The starting design is a 67-residue minibinder, set against 2-amino-4-hydroxy-6-hydroxymethyldihydropteridine pyrophosphokinase from Marinilabiliaceae. All structures here are computed, so every effect on binding is a prediction rather than a measurement.

Target: MLNRIIISIGSNIDAHTHIDAAINLLAKHMQVEKMAPRLVTAPIGGIPQPDFVNTAVSGTTYESFNELNKNLKQIENQMGRDRSRPKFGPREIDLDILEWNDKIVDDDFTERDFLQKIYIHLKNK

Starting binder: SRFDGFSEEELVQLLKLLAENPNIPLESIVRIAASKGNRRHLQEFIDANPERFKDPEEAAAALERAR

This is the structural model for those sequences.
Amino acid sequence: MLNRIIISIGSNIDAHTHIDAAINLLAKHMQVEKMAPRLVTAPIGGIPQPDFVNTAVSGTTYESFNELNKNLKQIENQMGRDRSRPKFGPREIDLDILEWNDKIVDDDFTERDFLQKIYIHLKNK
Amino acid sequence: SRFDGFSEEELVQLLKLLAENPNIPLESIVRIAASKGNRRHLQEFIDANPERFKDPEEAAAALERAR
Repeated sequence: MLNRIIISIGSNIDAHTHIDAAINLLAKHMQVEKMAPRLVTAPIGGIPQPDFVNTAVSGTTYESFNELNKNLKQIENQMGRDRSRPKFGPREIDLDILEWNDKIVDDDFTERDFLQKIYIHLKNK
Repeated sequence: SRFDGFSEEELVQLLKLLAENPNIPLESIVRIAASKGNRRHLQEFIDANPERFKDPEEAAAALERAR
């Protein structure tokens, strides 16, 4: 079954390089159709660290929701994410399903202005 | 580029997209509009989507929260 998706992408460690690599890896699991602009945002929490670069891609996948989530976590691990770091510390890459078949499914969407801005961009023609 | 908030046009577009999304609750839409500080756009949303409010008191409460 073909599913329409939006995947949010964030990084604050060599951000543009990691985002490029993540999009290349995502192409094994989805057809990438559109990319949002990359937005610079301040990190949340109190840990001194570089600003994040955030973006998203939209497109399609034949994977199930659970299968896709599993593969997103595997990409994060492959790209060197150290889960022993503080919860709000620096990240090589963050990948999340933002939208699944026209339904917003990211729990942080209503709290994150940058996700809302990215969403507007991807839904514009 | 650095995230620097929403234009008026972007806020209108966002509220329209949220109204069309079946799993975004009304209270979240109101909070998003209020957090961006444009009471006129919240009023326009209320006027365009009366069926999403239980009654006029709910719409009035939404506008008061946006003050």

The binder's opening loop runs beside the target's Val40, with binder Phe3 and Phe6 lying against target Asp113 and Lys117. Its first helix sets Leu14, Leu17 and Leu18 on a largely nonpolar surface that includes target Phe109, Tyr119 and Ile120. The next loop meets target Asp102 to Ile104, and the second helix forms salt bridges from Arg31 and Lys36 to target Glu111 and Asp113. All changes are to the binder, each trial building on the best design so far.

## Trial 1

What does Ser1Glu/Arg2Tyr/Gly5Asp do?

Result: Predicted binding is weaker. Ser1 makes backbone hydrogen bonds with target Arg38 and Val40, while Arg2 rests on Val40 and pairs with target Asp51. Neither replacement holds a steady contact, which may explain the decline. Asp5 keeps glycine's backbone hydrogen bond to target Lys117. The starting design stays.

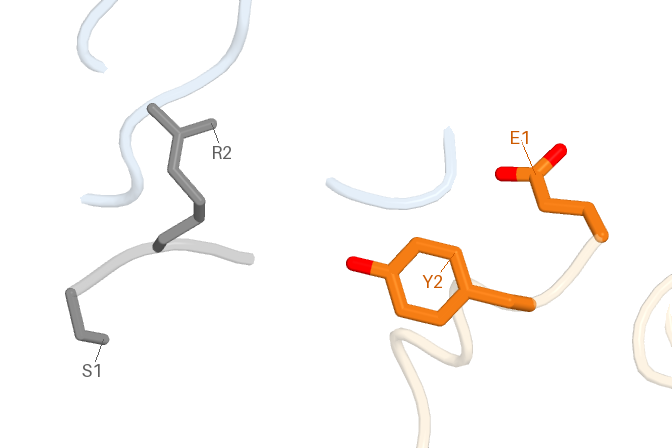
Ser1Glu and Arg2Tyr, with the old binder laid onto the new pose; old side chains are gray, new ones orange and target residues blue, though none is near enough to appear here. These views use one predicted model apiece and draw its polar contacts as dashes; the text goes by what most predictions agree on, which may be fewer bonds.

## Trial 2

How does the binder fare with Gly5Ala/Leu14Ala/Ile32Ala?

Result: Predicted binding is much weaker, and no reliable pose emerges. In the starting design, Leu14 covers target Gln116 and Ile120, and Ile32 meets target Thr110 and Gln116. Alanine probably leaves gaps at both places, and may also constrain the loop at Gly5.

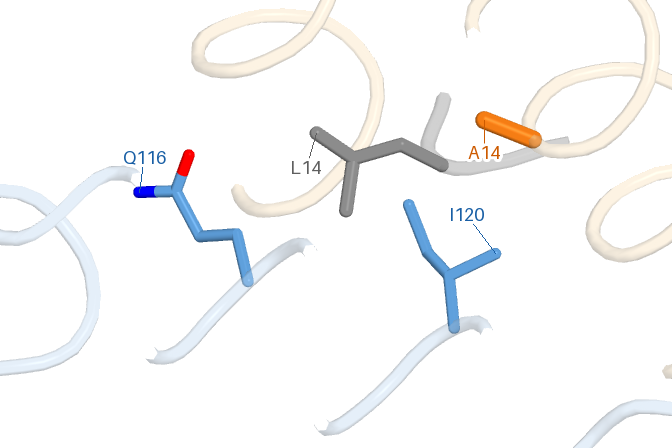
Leu14Ala beside target Gln116 and Ile120.

## Trial 3

What follows from Arg2Gln/Glu10Ala/Leu18Arg?

Result: The binder's placement becomes uncertain, with far weaker predicted binding. The changes remove the charges that pair Arg2 with target Asp51 and Glu10 with target Lys117. They also put a charge where Leu18 touches target Phe109. Any of these could contribute.

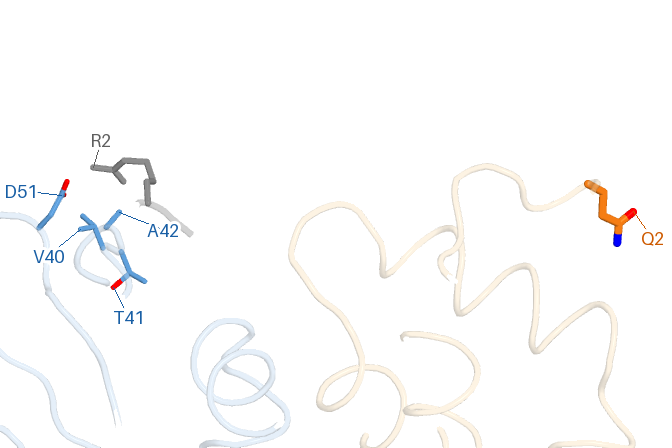
Arg2Gln, laid onto the earlier pose, near target Val40, Thr41, Ala42 and Asp51.

## Trial 4

What happens with Phe6Tyr/Leu17Val/Ser28Asp?

Result: Predicted binding becomes much weaker, without a dependable pose. Phe6 fits among target Asp113, Gln116, Lys117 and Ile120, where an added hydroxyl may lack room. Valine has less reach than Leu17 toward target Tyr119, Ile120 and Lys123, and Asp28 brings a charge to the contact with target Thr110.

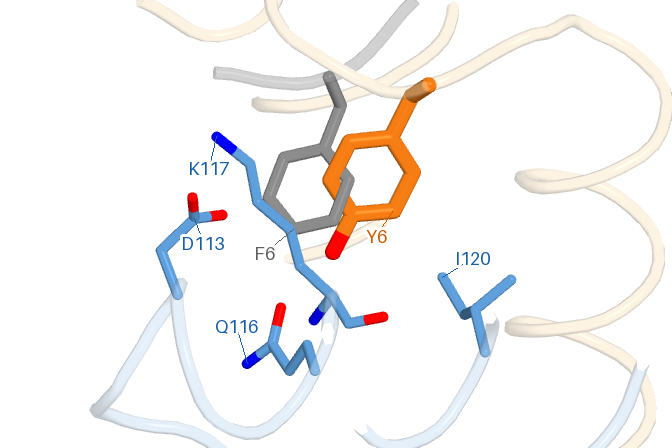
Phe6Tyr among target Asp113, Gln116, Lys117 and Ile120.

## Trial 5

Where does Phe6Tyr/Leu14Phe/Ile32Gln lead?

Result: It leads to far weaker predicted binding and an unresolved pose. Enlarging both Phe6 and Leu14 may crowd their shared surface on target Gln116 and Ile120, while glutamine makes the nonpolar Ile32 contact polar. Tyr6 has appeared in both this setback and the last, but never alone.

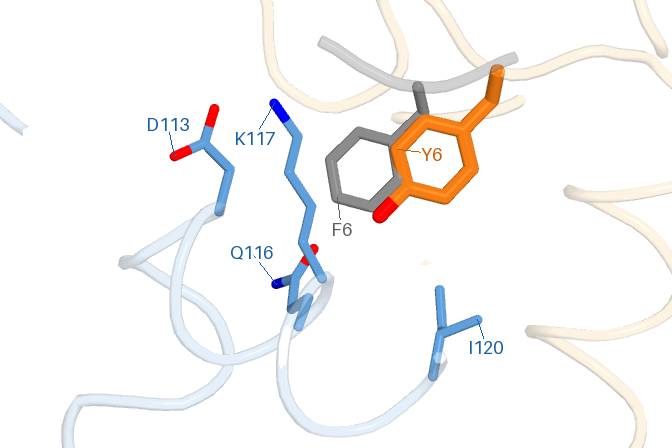
Phe6Tyr with target Asp113, Gln116, Lys117 and Ile120.

## Trial 6

What is the effect of Arg2Glu/Leu14Gly/Leu17Met?

Result: Predicted binding is far weaker, and the binder cannot be placed with confidence. Glu2 could repel target Asp51, arginine's partner. Glycine strips away the Leu14 side chain that covers target Ile120 and may loosen the helix. The milder methionine swap cannot be judged separately.

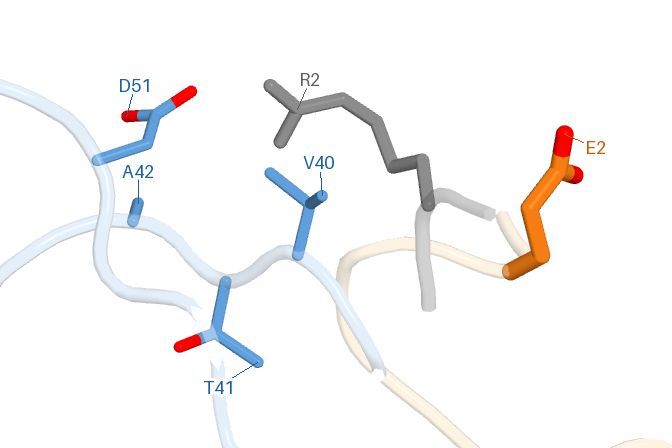
Arg2Glu, laid onto the earlier pose, near target Val40, Thr41, Ala42 and Asp51.

## Trial 7

How does Phe3Glu/Asp4Asn/Leu17Asn compare?

Result: Much weaker binding is predicted, with no trustworthy pose. Glutamate replaces a ring lying on target Phe114 and brings negative charge near target Asp113. Asn4 cannot keep aspartate's salt bridge to target Lys117, and Asn17 is probably too short and polar for the surface of target Tyr119 and Ile120.

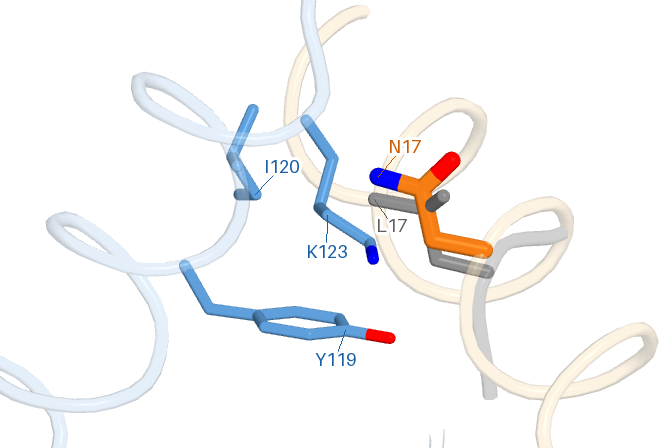
Leu17Asn beside target Tyr119, Ile120 and Lys123.

## Trial 8

What comes of Asp4Gln/Asn21Tyr/Asn23Ala?

Result: The pose is left in doubt, and predicted binding is far weaker. Asn21 and Asn23 hydrogen-bond to the target backbone at Asp102 and Ile104, respectively. Removing both amides plausibly unfastens this loop, while Gln4 gives up the charge that pairs with target Lys117.

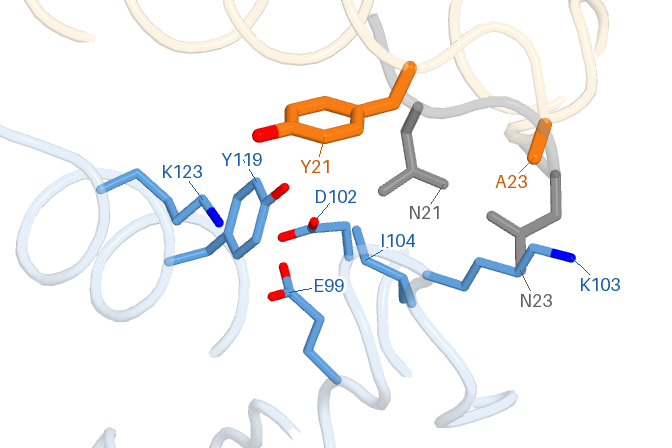
Asn21Tyr and Asn23Ala near target Asp102, Lys103 and Ile104.

## Trial 9

What happens with Phe3Tyr/Gly5Asp/Asn21Gln?

Result: Predicted binding is stronger. Gln21 keeps the hydrogen bond to the backbone of target Asp102, adds another at Ile104 and also rests on target Lys103, suggesting that the longer amide suits this loop. Tyr3 trades phenylalanine's contacts for packing and a hydrogen bond with target Gln116. Asp5 retains the backbone bond to target Lys117.

Elsewhere, binder Arg31 gains a bond to the backbone of target Thr110. Ser1 loses its backbone bonds, so these appear dispensable. No single change can be credited, and all three carry forward in the best design so far.

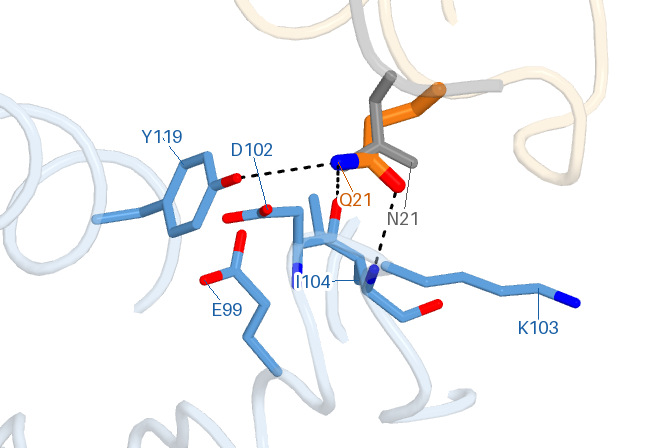
Asn21Gln near target Asp102, Lys103, Ile104 and Tyr119.

## Trial 10

What does Phe6Tyr/Gln21Tyr/Ile32Ser do?

Result: Predicted binding turns much weaker, and no convincing pose is found. Tyr21 removes the amide that grips the target backbone at Asp102 and Ile104, and Tyr6 again alters a closely surrounded ring. Ile32 only grazes the target at this stage, so lost contact there seems a less likely cause.

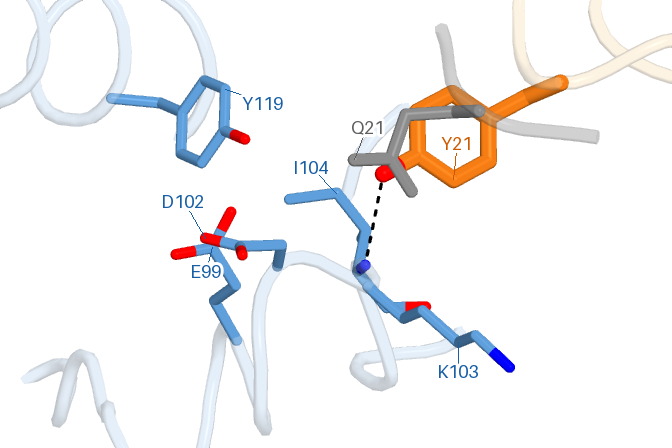
Gln21Tyr near target Asp102, Lys103, Ile104 and Tyr119.

## Trial 11

How does the binder respond to Gln13Asp/Gln21Tyr/Ser28His?

Result: Its predicted binding is far weaker and its position uncertain. The Gln21 amide is again lost. Aspartate is shorter than Gln13 and charged, a doubtful match for target Ile120, while histidine may crowd the spot where Ser28 meets target Thr110.

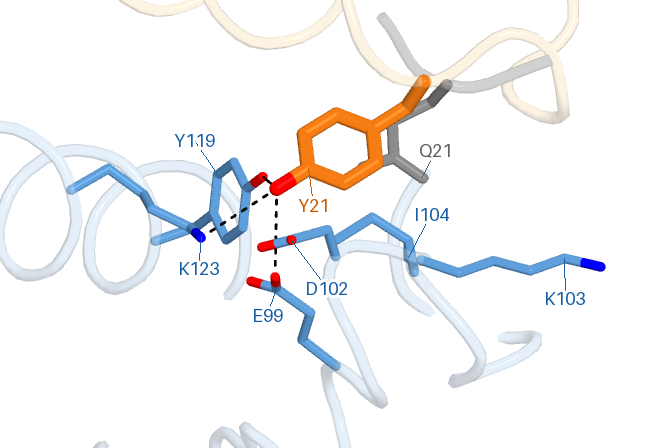
Gln21Tyr with target Asp102, Lys103, Ile104, Tyr119 and Lys123.

## Trial 12

What follows from Gln13Tyr/Ala19Gly/Ala66Val?

Result: Stronger binding is predicted. Gln13 rests only on target Ile120, whereas Tyr13 also spreads over target Lys123 and Asn124 and hydrogen-bonds to the Lys123 backbone. Binder Tyr3 moves from target Gln116 to Thr41 and Phe114, and binder Ile32 settles on target Thr110.

Positions 19 and 66 make no steady target contact before or after. The broader reach of Tyr13 is thus the likeliest explanation, though indirect effects remain possible. All three changes join the best design so far.

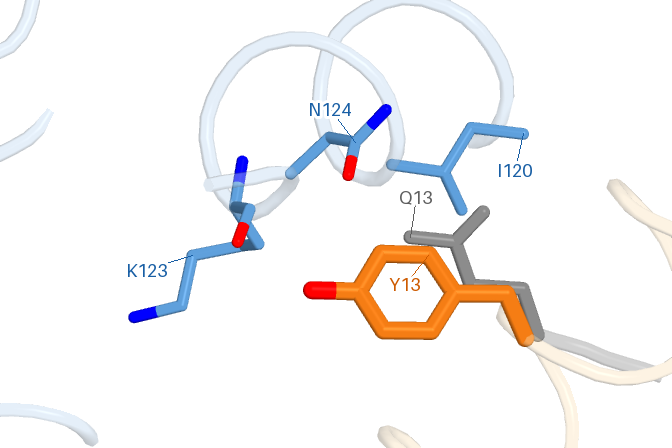
Gln13Tyr beside target Ile120, Lys123 and Asn124.

## Trial 13

What is the effect of Phe6Gln/Leu14Tyr/Leu17Tyr?

Result: Predicted binding is much weaker, with no reliable pose. Gln6 removes the ring lying on target Gln116, Lys117 and Ile120. The tyrosines may be too bulky where Leu14 meets target Ile120 and Leu17 meets target Tyr119 and Lys123.

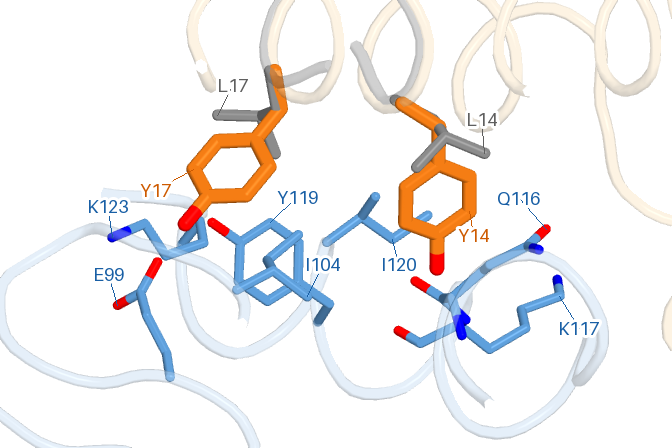
Leu17Tyr and Leu14Tyr, laid onto the earlier pose, near target Gln116, Tyr119, Ile120 and Lys123.

## Trial 14

Where does Ser1Glu/Ile24Asn/Arg31Leu lead?

Result: Far weaker binding is predicted, and the binder shifts. Asn24 loses isoleucine's packing on target Ile104, Phe109 and Thr110, and Leu31 loses the salt bridge to target Glu111. These losses probably matter more than Ser1's faint touch on target Val40. Binder Tyr3 also leaves target Thr41 and Phe114, and new contacts elsewhere do not compensate.

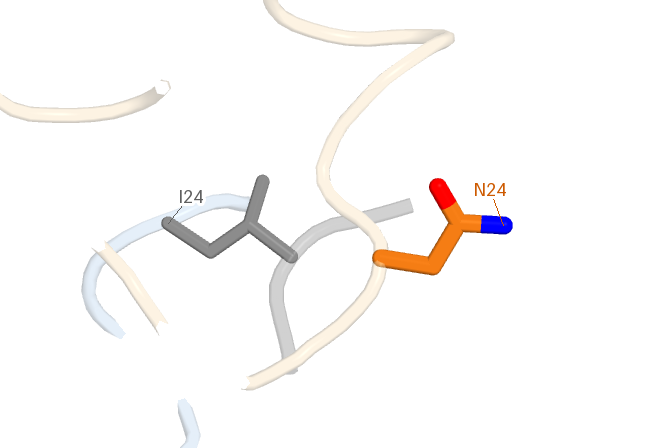
Ile24Asn, with the old binder laid onto the new pose and no target residue near enough to draw.

## Trial 15

What comes of Ser1Arg/Glu10Asp/Asn23Glu?

Result: Predicted binding ends up much weaker. The shorter Asp10 touches target Ile120 instead of pairing with Lys117, and binder Asp5 also loses its bond to that lysine. Glu23 gains a salt bridge with target Lys103 but, lacking asparagine's hydrogen-bond donor, gives up the bond to the Ile104 backbone. The new charge pair apparently cannot offset these losses. Arg1, like serine, only brushes target Val40.

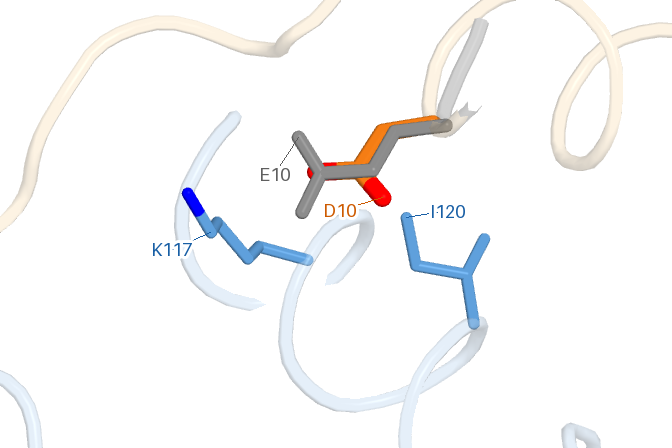
Glu10Asp beside target Lys117 and Ile120.

## Trial 16

How does Tyr3Leu/Leu14Val/Ile24Ala compare?

Result: Its predicted binding is far weaker. Ala24 keeps target Thr110 but loses Ile104 and Phe109. Leu3 trades target Thr41 for Lys117, and Val14 keeps leucine's partners with a smaller side chain. Binder Tyr13 and Leu17 also lose contacts around target Lys123. Thinner packing is a plausible cause, and the return of Ser1's backbone bonds does not rescue it.

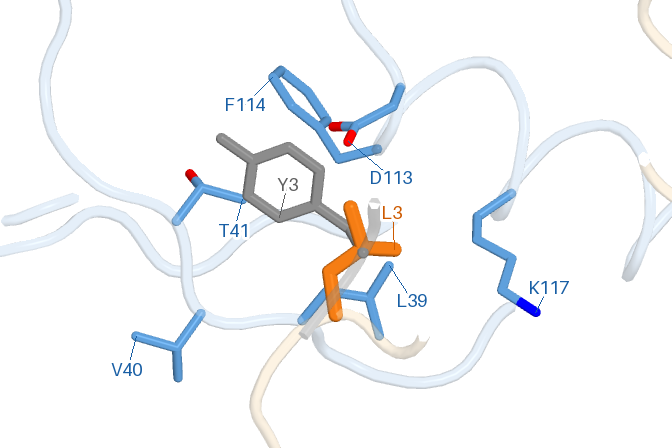
Tyr3Leu near target Thr41, Asp113, Phe114 and Lys117.

## The resulting design

The best design overall comes from trial 12 and carries Phe3Tyr/Gly5Asp/Gln13Tyr/Ala19Gly/Asn21Gln/Ala66Val. Its predicted binding is much stronger than the starting design's, and its interface is modeled with confidence.

Final binder: SRYDDFSEEELVYLLKLLGEQPNIPLESIVRIAASKGNRRHLQEFIDANPERFKDPEEAAAALERVR

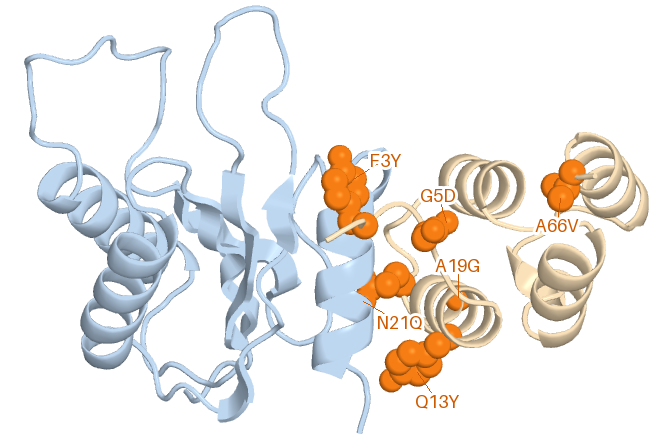
The whole final complex, with the target pale blue, the binder pale orange and side chains that differ from the start as orange spheres.

## What this target wants

Every trial combines changes, so these preferences are inferred. The predictions favor a closely fitted nonpolar center: binder Phe6 and Leu14 on target Gln116 and Ile120, Leu17 on Tyr119, Leu18 on Phe109, and Ile24 across Ile104, Phe109 and Thr110. Binder Ser28 and Ile32 add packing on target Thr110. At the edges they favor tyrosines, with binder Tyr3 on target Thr41 and Phe114, and Tyr13 along Ile120, Lys123 and Asn124.

For polar contacts, the predictions favor amides at binder positions 21 and 23, where glutamine and asparagine bond to the target backbone at Asp102 and Ile104. Salt bridges complete the interface, from binder Glu10 to target Lys117, Arg31 to Glu111, and Lys36 to Asp113, although Lys36 is never varied.

The combinations to avoid, on these predictions, are those that shrink, enlarge or add polarity to the central nonpolar side chains, put tyrosine at binder position 6 or 21, shorten Glu10, or give up a loop amide for a charge.